# Editing a nanobody against a Pseudomonas LysR regulator

The target is a LysR family transcriptional regulator from Pseudomonas, and the sequence used here may cover just one domain of it.

Target sequence: MLVFVVVYHERGVSKAAKKLGLGQPAVSNTLAKLRVRFSDPLFLRPGFRPTPKASQIAVVMPMLVQVQMAFGAIEKL

The site is almost entirely helical. It takes in the start of the chain, from M1 to H9, along with K19 and L20, a stretch from T30 to F38, and another from M61 to I74. The binder is a 124-residue nanobody, numbered sequentially along its chain rather than by an antibody scheme.

Starting binder: QVQLQESGGGLVQTGGSLRLSCKASGRLSDIDQVAWSRQAPGKQREFVASIIVVIGVTYYSGSVKGRFTVSRDNAKETVYLQMNDLKPEDSAVYYCAAAKYLDDYDPESYEIYWGRGTQVTVSS

Backbone model:
């Protein structure tokens, strides 16, 4: 989850790996598994442009946690 | 694990400013996202703002965008909410929460740590 969000915002594997304190192979392997999971290239060459699916994931994934950070504290259900 | 303590709440006049603090008992670098939420009497808790700690990317609700700013101070293990141009409708208990993602492939795999809240009251 975090790896994807950082890659999306940094627009590159090398830049994301530096921010995360990871090796580039670790970041590349994570993206490869996510491409299979979402059945989508996620980022296109040239330019490392996000696909529409990648842009949706980048919005939805942080939002799921934000909702739980708000909703879970209510605990009325 | 991580414990959170909010502070900086209080009484302020319309148009005023306050800065809330969310201090973590552990290392902030071990937390992936910090979020602020608020709850006014008789209303549901709502999302206010958040930050992805490692890259500093921020998110804001529409009602606070342009007026509130989230930031972090790694040396003090603290996330801040700077609130400018405050309005009576901003009056609420403000809560911080921290999240740690546990899996790179499963968005539902995370841990959340909750603060106890701090009161903000904006008078007319």
């Amino acid at each position: 989850m975090l790896v994807f969000v950082v890659v999306y915002h940094e627009r590159g594997v090398s830049k994301a790996a530096k921010k995360l304190g990871l090796g580039q192979p670790a970041v590349s392997n994570t993206l490869a598994k996510l491409r299979v999971r979402f059945s989508d290239p996620l980022f296109l060459r040239p330019g490392f442009r996000p696909t529409p699916k990648a842009s949706q994931i980048a919005v939805v994934m942080p939002m799921l946690v934000q909702v739980q950070m708000a909703f879970g504290a209510i605990e009325k259900l | 694990q991580v414990q959170l303590q909010e502070s900086g709440g209080g009484l302020v006049q319309t148009g005023g400013s306050l800065r809330l603090s969310c201090k973590a008992s552990g290392r902030l670098s071990d937390i992936d996202q910090v979020a602020w939420s608020r709850q006014a009497p008789g209303k549901q808790r709502e999302f206010v703002a958040s930050i992805i700690v490692v890259i500093g990317v921020t998110y804001y609700s529409g009602s606070v965008k342009g007026r509130f700013t989230v930031s972090r101070d790694n040396a003090k293990e603290t996330v801040y909410l700077q609130m400018n141009d405050l309005k009576p409708e901003d009056s609420a208990v403000y809560y911080c929460a921290a999240a740690k993602y546990l899996d790179d492939y499963d968005p539902e795999s995370y841990e959340i740590y909750w603060g106890r809240g701090t009161q903000v009251t904006v008078s007319s």

Nothing here is measured in a lab: every structure and every outcome is a computed prediction. Each design is an edit of the parent sequence, meaning the best one so far, and is compared with it.

## 1. I52->M

Against the parent sequence, I52->M is predicted to make a better binder. In CDR2, I52 only grazes the target's L2 and V5, whereas M52 packs against V5. Methionine is longer and more flexible than isoleucine, which may help it settle onto this nonpolar surface. The edit is carried forward.

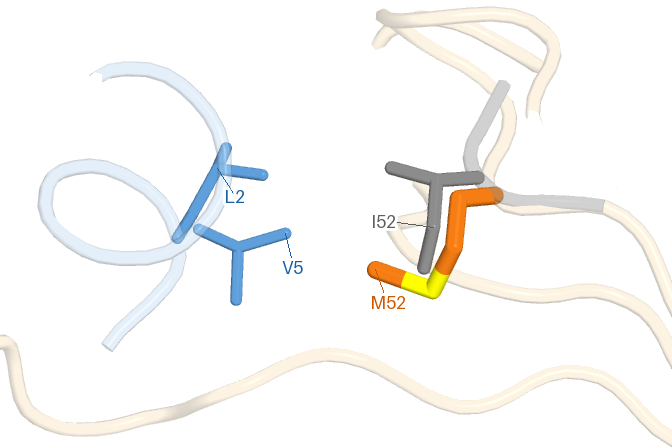
I52->M beside the target's L2 and V5, with the old side chain in gray, the new one in orange and target residues in blue. Each close-up shows one of several predicted models, with close polar atoms joined by dashes; the text counts only contacts that most of the models share.

## 2. Y110->R

The computed verdict on Y110->R is a loss. Y110, in CDR3, lies against the target's V65 and Q68. Arginine keeps Q68 and hydrogen bonds to it, but leaves V65. Elsewhere, the binder's D104 reaches the target's V3, while its D106 loses a salt bridge to the target's R37. In this parent, the new contacts seem not to cover the losses, and Y110 stays.

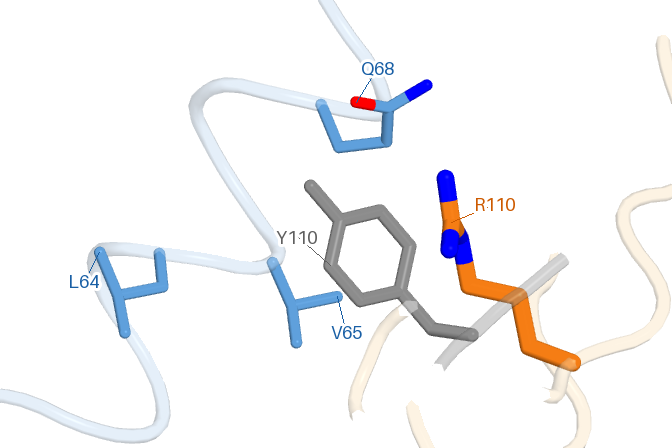
Y110->R with the target's L64, V65 and Q68.

## 3. D104->F

With D104->F, predicted affinity falls sharply. D104, in CDR3, makes a backbone-to-backbone hydrogen bond with the target's M1 and rests against T30. The edited binder cannot be placed on the target with confidence, so there are no new contacts to read. A small acidic side chain may suit this spot, at the start of a target helix, much better than a bulky ring.

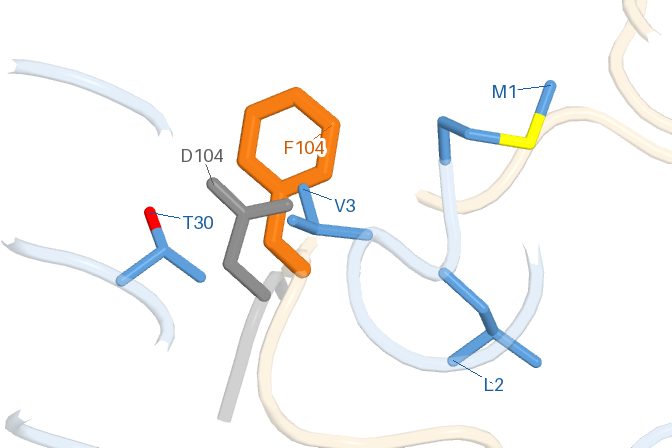
D104->F with the target's M1, L2, V3 and T30.

## 4. Y59->F

Y59->F has essentially no predicted effect on binding. Removing the hydroxyl shifts this CDR2 ring's contact from the target's P62 to Q66. The binder's M52 picks up P62, while its V57 and Y101 lose the target's H9 and L2, respectively. The hydroxyl appears dispensable, but with nothing gained the parent keeps Y59.

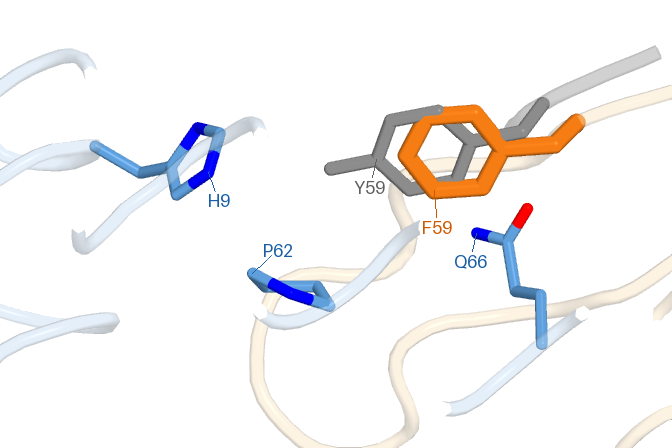
Y59->F with the target's H9, P62 and Q66.

## 5. Y105->H

Modelled binding goes down with Y105->H. The CDR3 tyrosine lies across the target's T30, K33 and L34, with a backbone hydrogen bond to R37. Histidine keeps all of that except L34. The binder's D104 also gains the target's V3, and its Y101 loses M61. A smaller, more polar ring is probably a poorer partner for the leucine, and the edit is dropped.

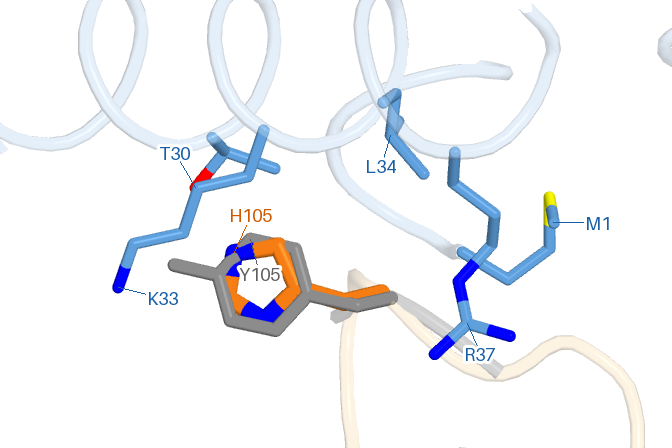
Y105->H with the target's M1, T30, K33, L34 and R37.

## 6. I112->R

I112->R is predicted to leave a poorer binder than the parent sequence. I112, in CDR3, sits against the target's Q68 and M69, and the arginine version yields no reliable model of the complex. The likely trouble is that a long, charged side chain replaces a compact hydrophobic one beside the methionine.

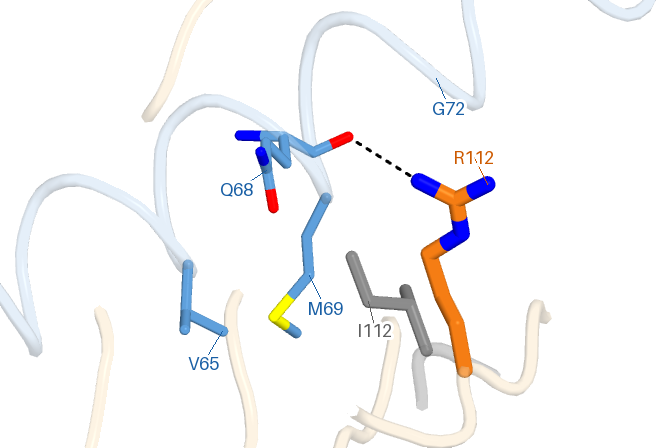
I112->R with the target's V65, Q68, M69 and G72.

## 7. A99->P

A99->P comes out as a predicted loss. In CDR3, A99 touches the target's M69, while proline meets V65 instead. The binder's Y110 gains a hydrogen bond to Q68, but its Y101, D104 and W114 lose the target's V65, T30 and Q68, respectively. Such scattered changes suggest that proline's rigid backbone disturbs the whole loop. Alanine stays.

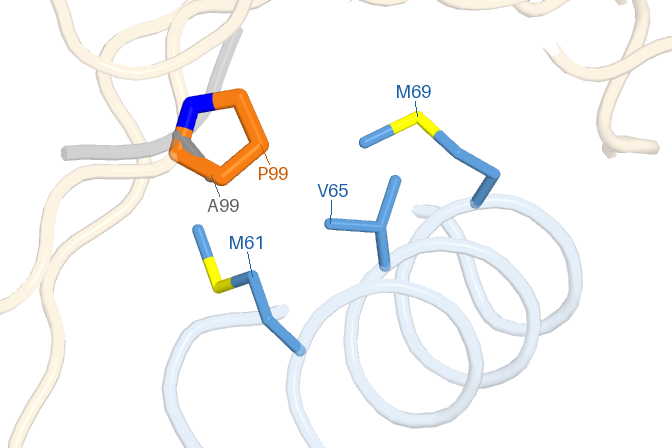
A99->P with the target's M61, V65 and M69.

## 8. D104->P

With D104->P, the computed affinity drops steeply. Aspartate's backbone bond to the target's M1 and its contact with T30 give way to a complex too uncertain to interpret. Proline removes both the acidic group and the backbone NH, and it restricts the loop's shape. Any of these could contribute.

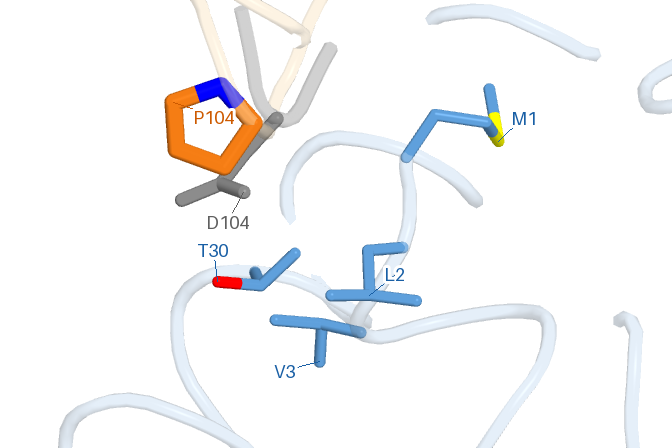
D104->P with the target's M1, L2, V3 and T30.

## 9. A35->D

A35->D is strongly unfavorable in the prediction. A35, in CDR1, presses its methyl group against the target's M69, and with aspartate no dependable binding pose emerges. A plausible reading is that this snug, nonpolar spot cannot take a larger group, particularly a charged one that would have to shed its water.

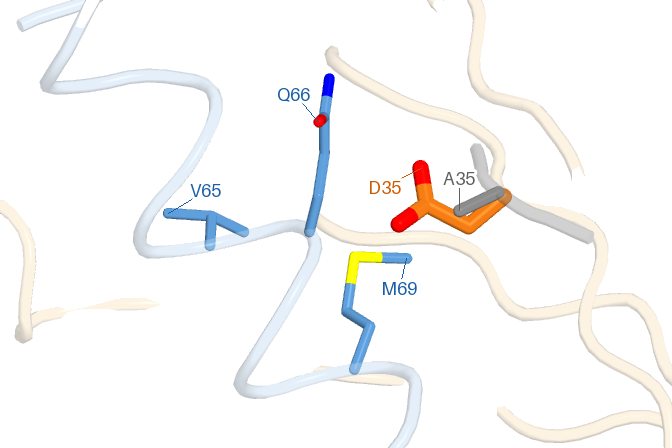
A35->D with the target's V65, Q66 and M69.

## 10. D104->M

Predicted binding goes down with D104->M, though less severely than with the earlier edits here. Again there is no trustworthy pose to compare with aspartate's hold on the target's M1 and T30. Methionine is flexible and has an ordinary backbone, so its result points to the aspartate side chain itself as important. D104 stays.

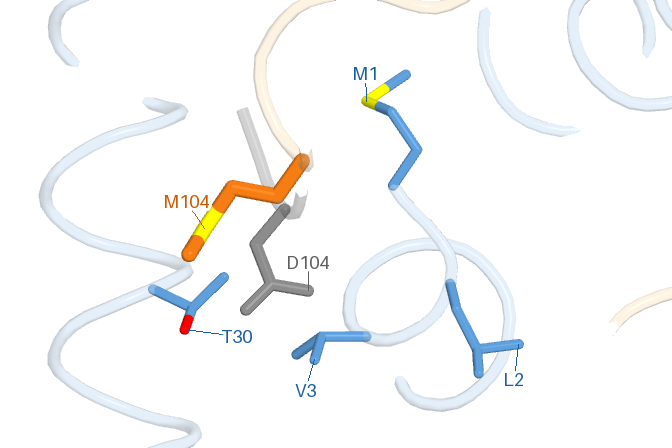
D104->M with the target's M1, L2, V3 and T30.

## 11. D32->F

Against the parent sequence, D32->F is predicted to give a far better binder. In CDR1, D32 holds a charge against the target's hydrophobic L2. Phenylalanine instead packs onto P62 and V65, nonpolar neighbors that should suit an aromatic ring.

Nearby, the binder's Q33 trades a hydrogen bond with the target's Q66 for one with the backbone of P62. Its V54 gains V6, its Y101 swaps M61 for V5, and its V57 loses H9. F32 joins M52 in the parent sequence.

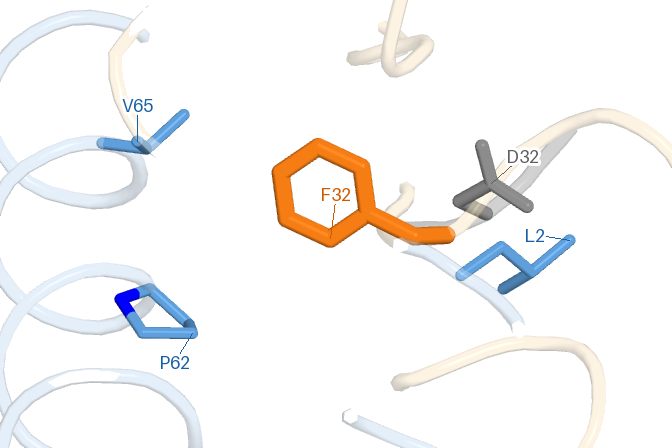
D32->F with the target's L2, P62 and V65.

## 12. M52->H

For M52->H, the computed verdict is a loss. In this parent, M52 only brushes the target's V5 and H9, and histidine makes no lasting contact at all. The binder's D106 gains packing against the target's R37, evidently without making up the difference. Methionine may simply fit this edge better than a stiff, polar ring, and it is retained.

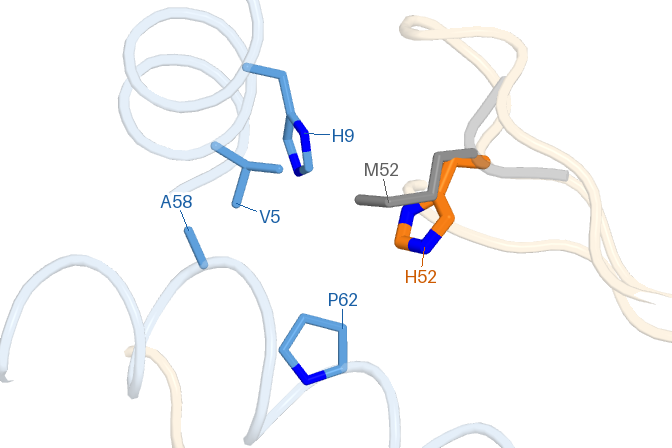
M52->H with the target's V5, H9, A58 and P62.

## 13. A35->W

With A35->W, predicted affinity falls a long way. Tryptophan touches the target's M69 as alanine does, but its neighbors shift. The binder's Q33 loses its bond to the P62 backbone, its S37 leaves A70, and its F47 leaves Q66, although F32 and V54 gain the target's V5 and K19. Taken with the aspartate result, this suggests there is room for little more than a methyl group.

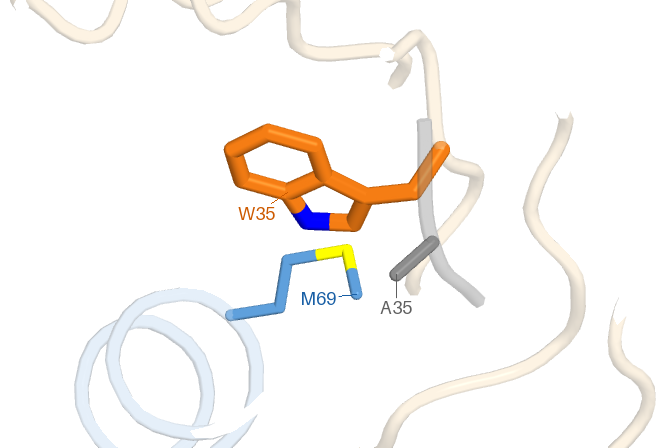
A35->W with the target's M69.

## 14. Y110->R

Y110->R, now made in the parent carrying F32, is predicted to be strongly favorable. Arginine keeps the tyrosine's contact with the target's V65 and its hydrogen bond to Q68, though not the packing on Q68. The binder's F32 gains the target's M1, L2 and V5, while its Y101 withdraws from L2 and V5 and its D103 loses a backbone bond to M1.

The same edit was a loss in design 2, and the two parents differ only by D32->F. Arginine may permit a rearrangement that pays off when a phenylalanine is there to fill the space. R110 is carried forward.

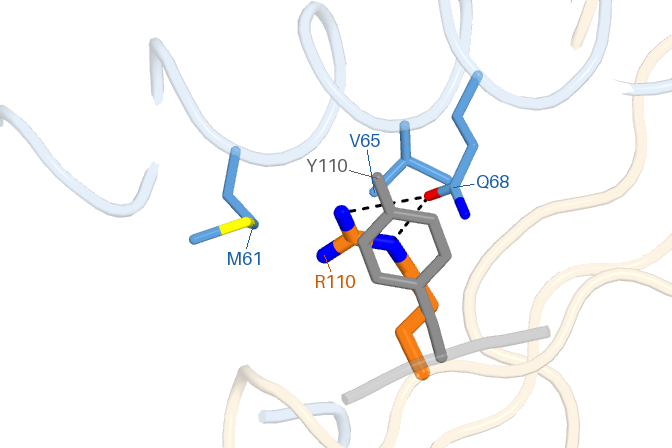
Y110->R with the target's M61, V65 and Q68.

## 15. A98->T

Computed binding goes down with A98->T. Both alanine and threonine at this CDR3 position make only glancing contact with the target's M69, but the binder's framework residue W114 loses its packing on that methionine. The branched side chain may nudge the base of the loop. The edit is not kept.

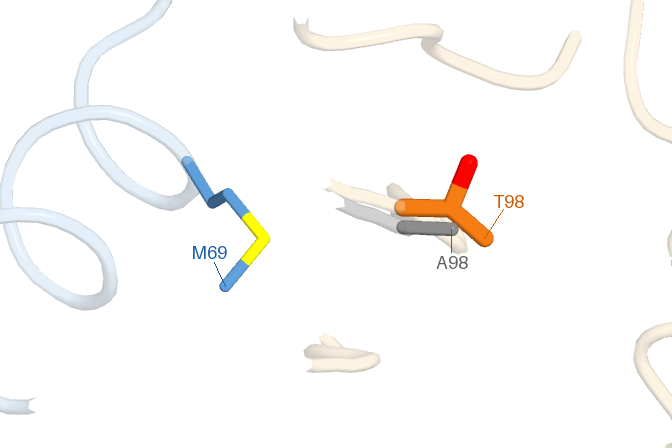
A98->T with the target's M69.

## 16. D106->T

D106->T is predicted to leave the binder about as good as the parent sequence. D106, in CDR3, packs against the target's R37 and forms a salt bridge with it, while threonine has no persistent target contact. The bridge seems to be worth little, perhaps because water competes for both charges. The parent keeps D106.

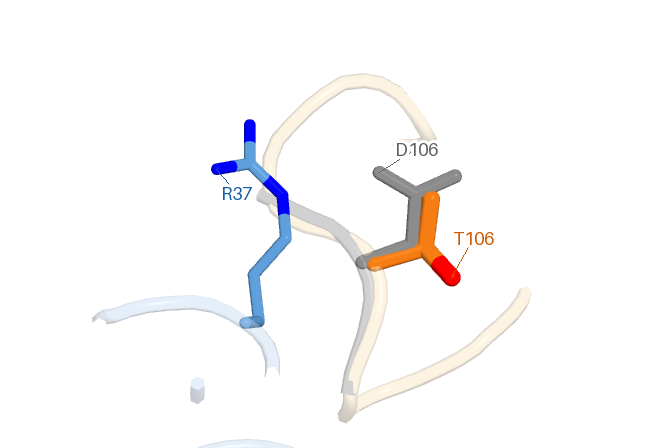
D106->T with the target's R37.

## 17. F32->T

The predicted verdict on F32->T is a large loss. F32 now spans the target's M1, L2, V5, M61, P62 and V65, whereas threonine just skims L2. The binder's Q33 moves onto P62 and V65 but gives up M69 and its bond to the P62 backbone. Its A99 gains V65, and its M52 loses P62. Like aspartate, threonine seems too small and polar for this hollow, so F32 stays.

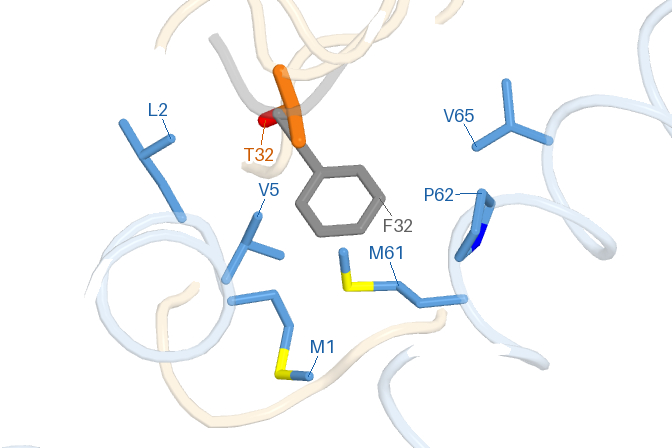
F32->T with the target's M1, L2, V5, M61, P62 and V65.

## 18. A98->I

With A98->I, modelled affinity falls. Isoleucine, like alanine, scarcely reaches the target's M69, and no other contact changes, so the contacts do not explain the result. Threonine and isoleucine both branch close to the backbone, which hints at crowding within the binder. A98 stays.

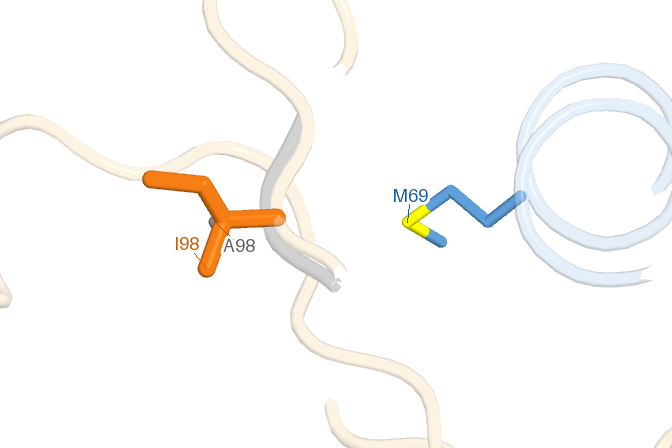
A98->I with the target's M69.

## 19. I112->R

In the current parent, I112->R is predicted to be strongly unfavorable. Arginine packs on the target's Q68 and hydrogen bonds to its backbone, but gives up isoleucine's contact with M69. The binder's W114 also loses M69, and its P107 loses the target's F38. A new hydrogen bond appears to be poor compensation for that hydrophobic packing, and I112 stays.

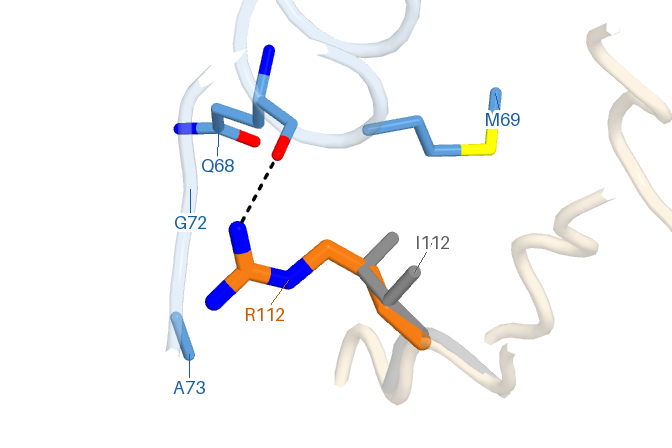
I112->R with the target's Q68, M69, G72 and A73.

## What this target wants

The best binder overall is design 14, which carries I52->M + D32->F + Y110->R. It is predicted to bind far better than the starting nanobody, and its interface is modelled with confidence.

Final binder: QVQLQESGGGLVQTGGSLRLSCKASGRLSDIFQVAWSRQAPGKQREFVASIMVVIGVTYYSGSVKGRFTVSRDNAKETVYLQMNDLKPEDSAVYYCAAAKYLDDYDPESREIYWGRGTQVTVSS

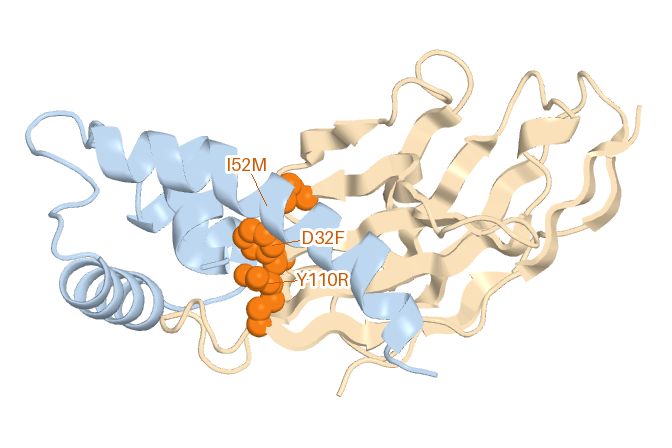
The whole final complex, with the target in pale blue, the binder in pale orange and the side chains that differ from the start as orange spheres.

The predictions favor a large hydrophobic ring at binder position 32, filling the space between the target's first residues and its M61, P62 and V65. Methionine is the best residue tried at nearby position 52. Arginine at 110, touching the target's V65 and bonding to Q68, is favored only with F32 present.

They also favor close, nonpolar packing around the target's M69, which is ringed by binder residues including A35, A99, I112 and W114. Alanine does best at 35, 98 and 99, and isoleucine at 112.

Aspartate is preferred at binder position 104. In the final model it hydrogen bonds to the backbone of the target's M1, L2 and V3, much as an acidic group caps a helix, though that site could look different if the full protein extends beyond this sequence. Beside it, tyrosine at 105 covers the target's K33 and L34. The hydroxyl of the binder's Y59 and the salt bridge from its D106 each appear optional.

What the predictions disfavor is charge or bulk crowded against the target's M69, small polar residues at binder position 32, branching at 98, proline at 99, and trading D104 for a nonpolar residue.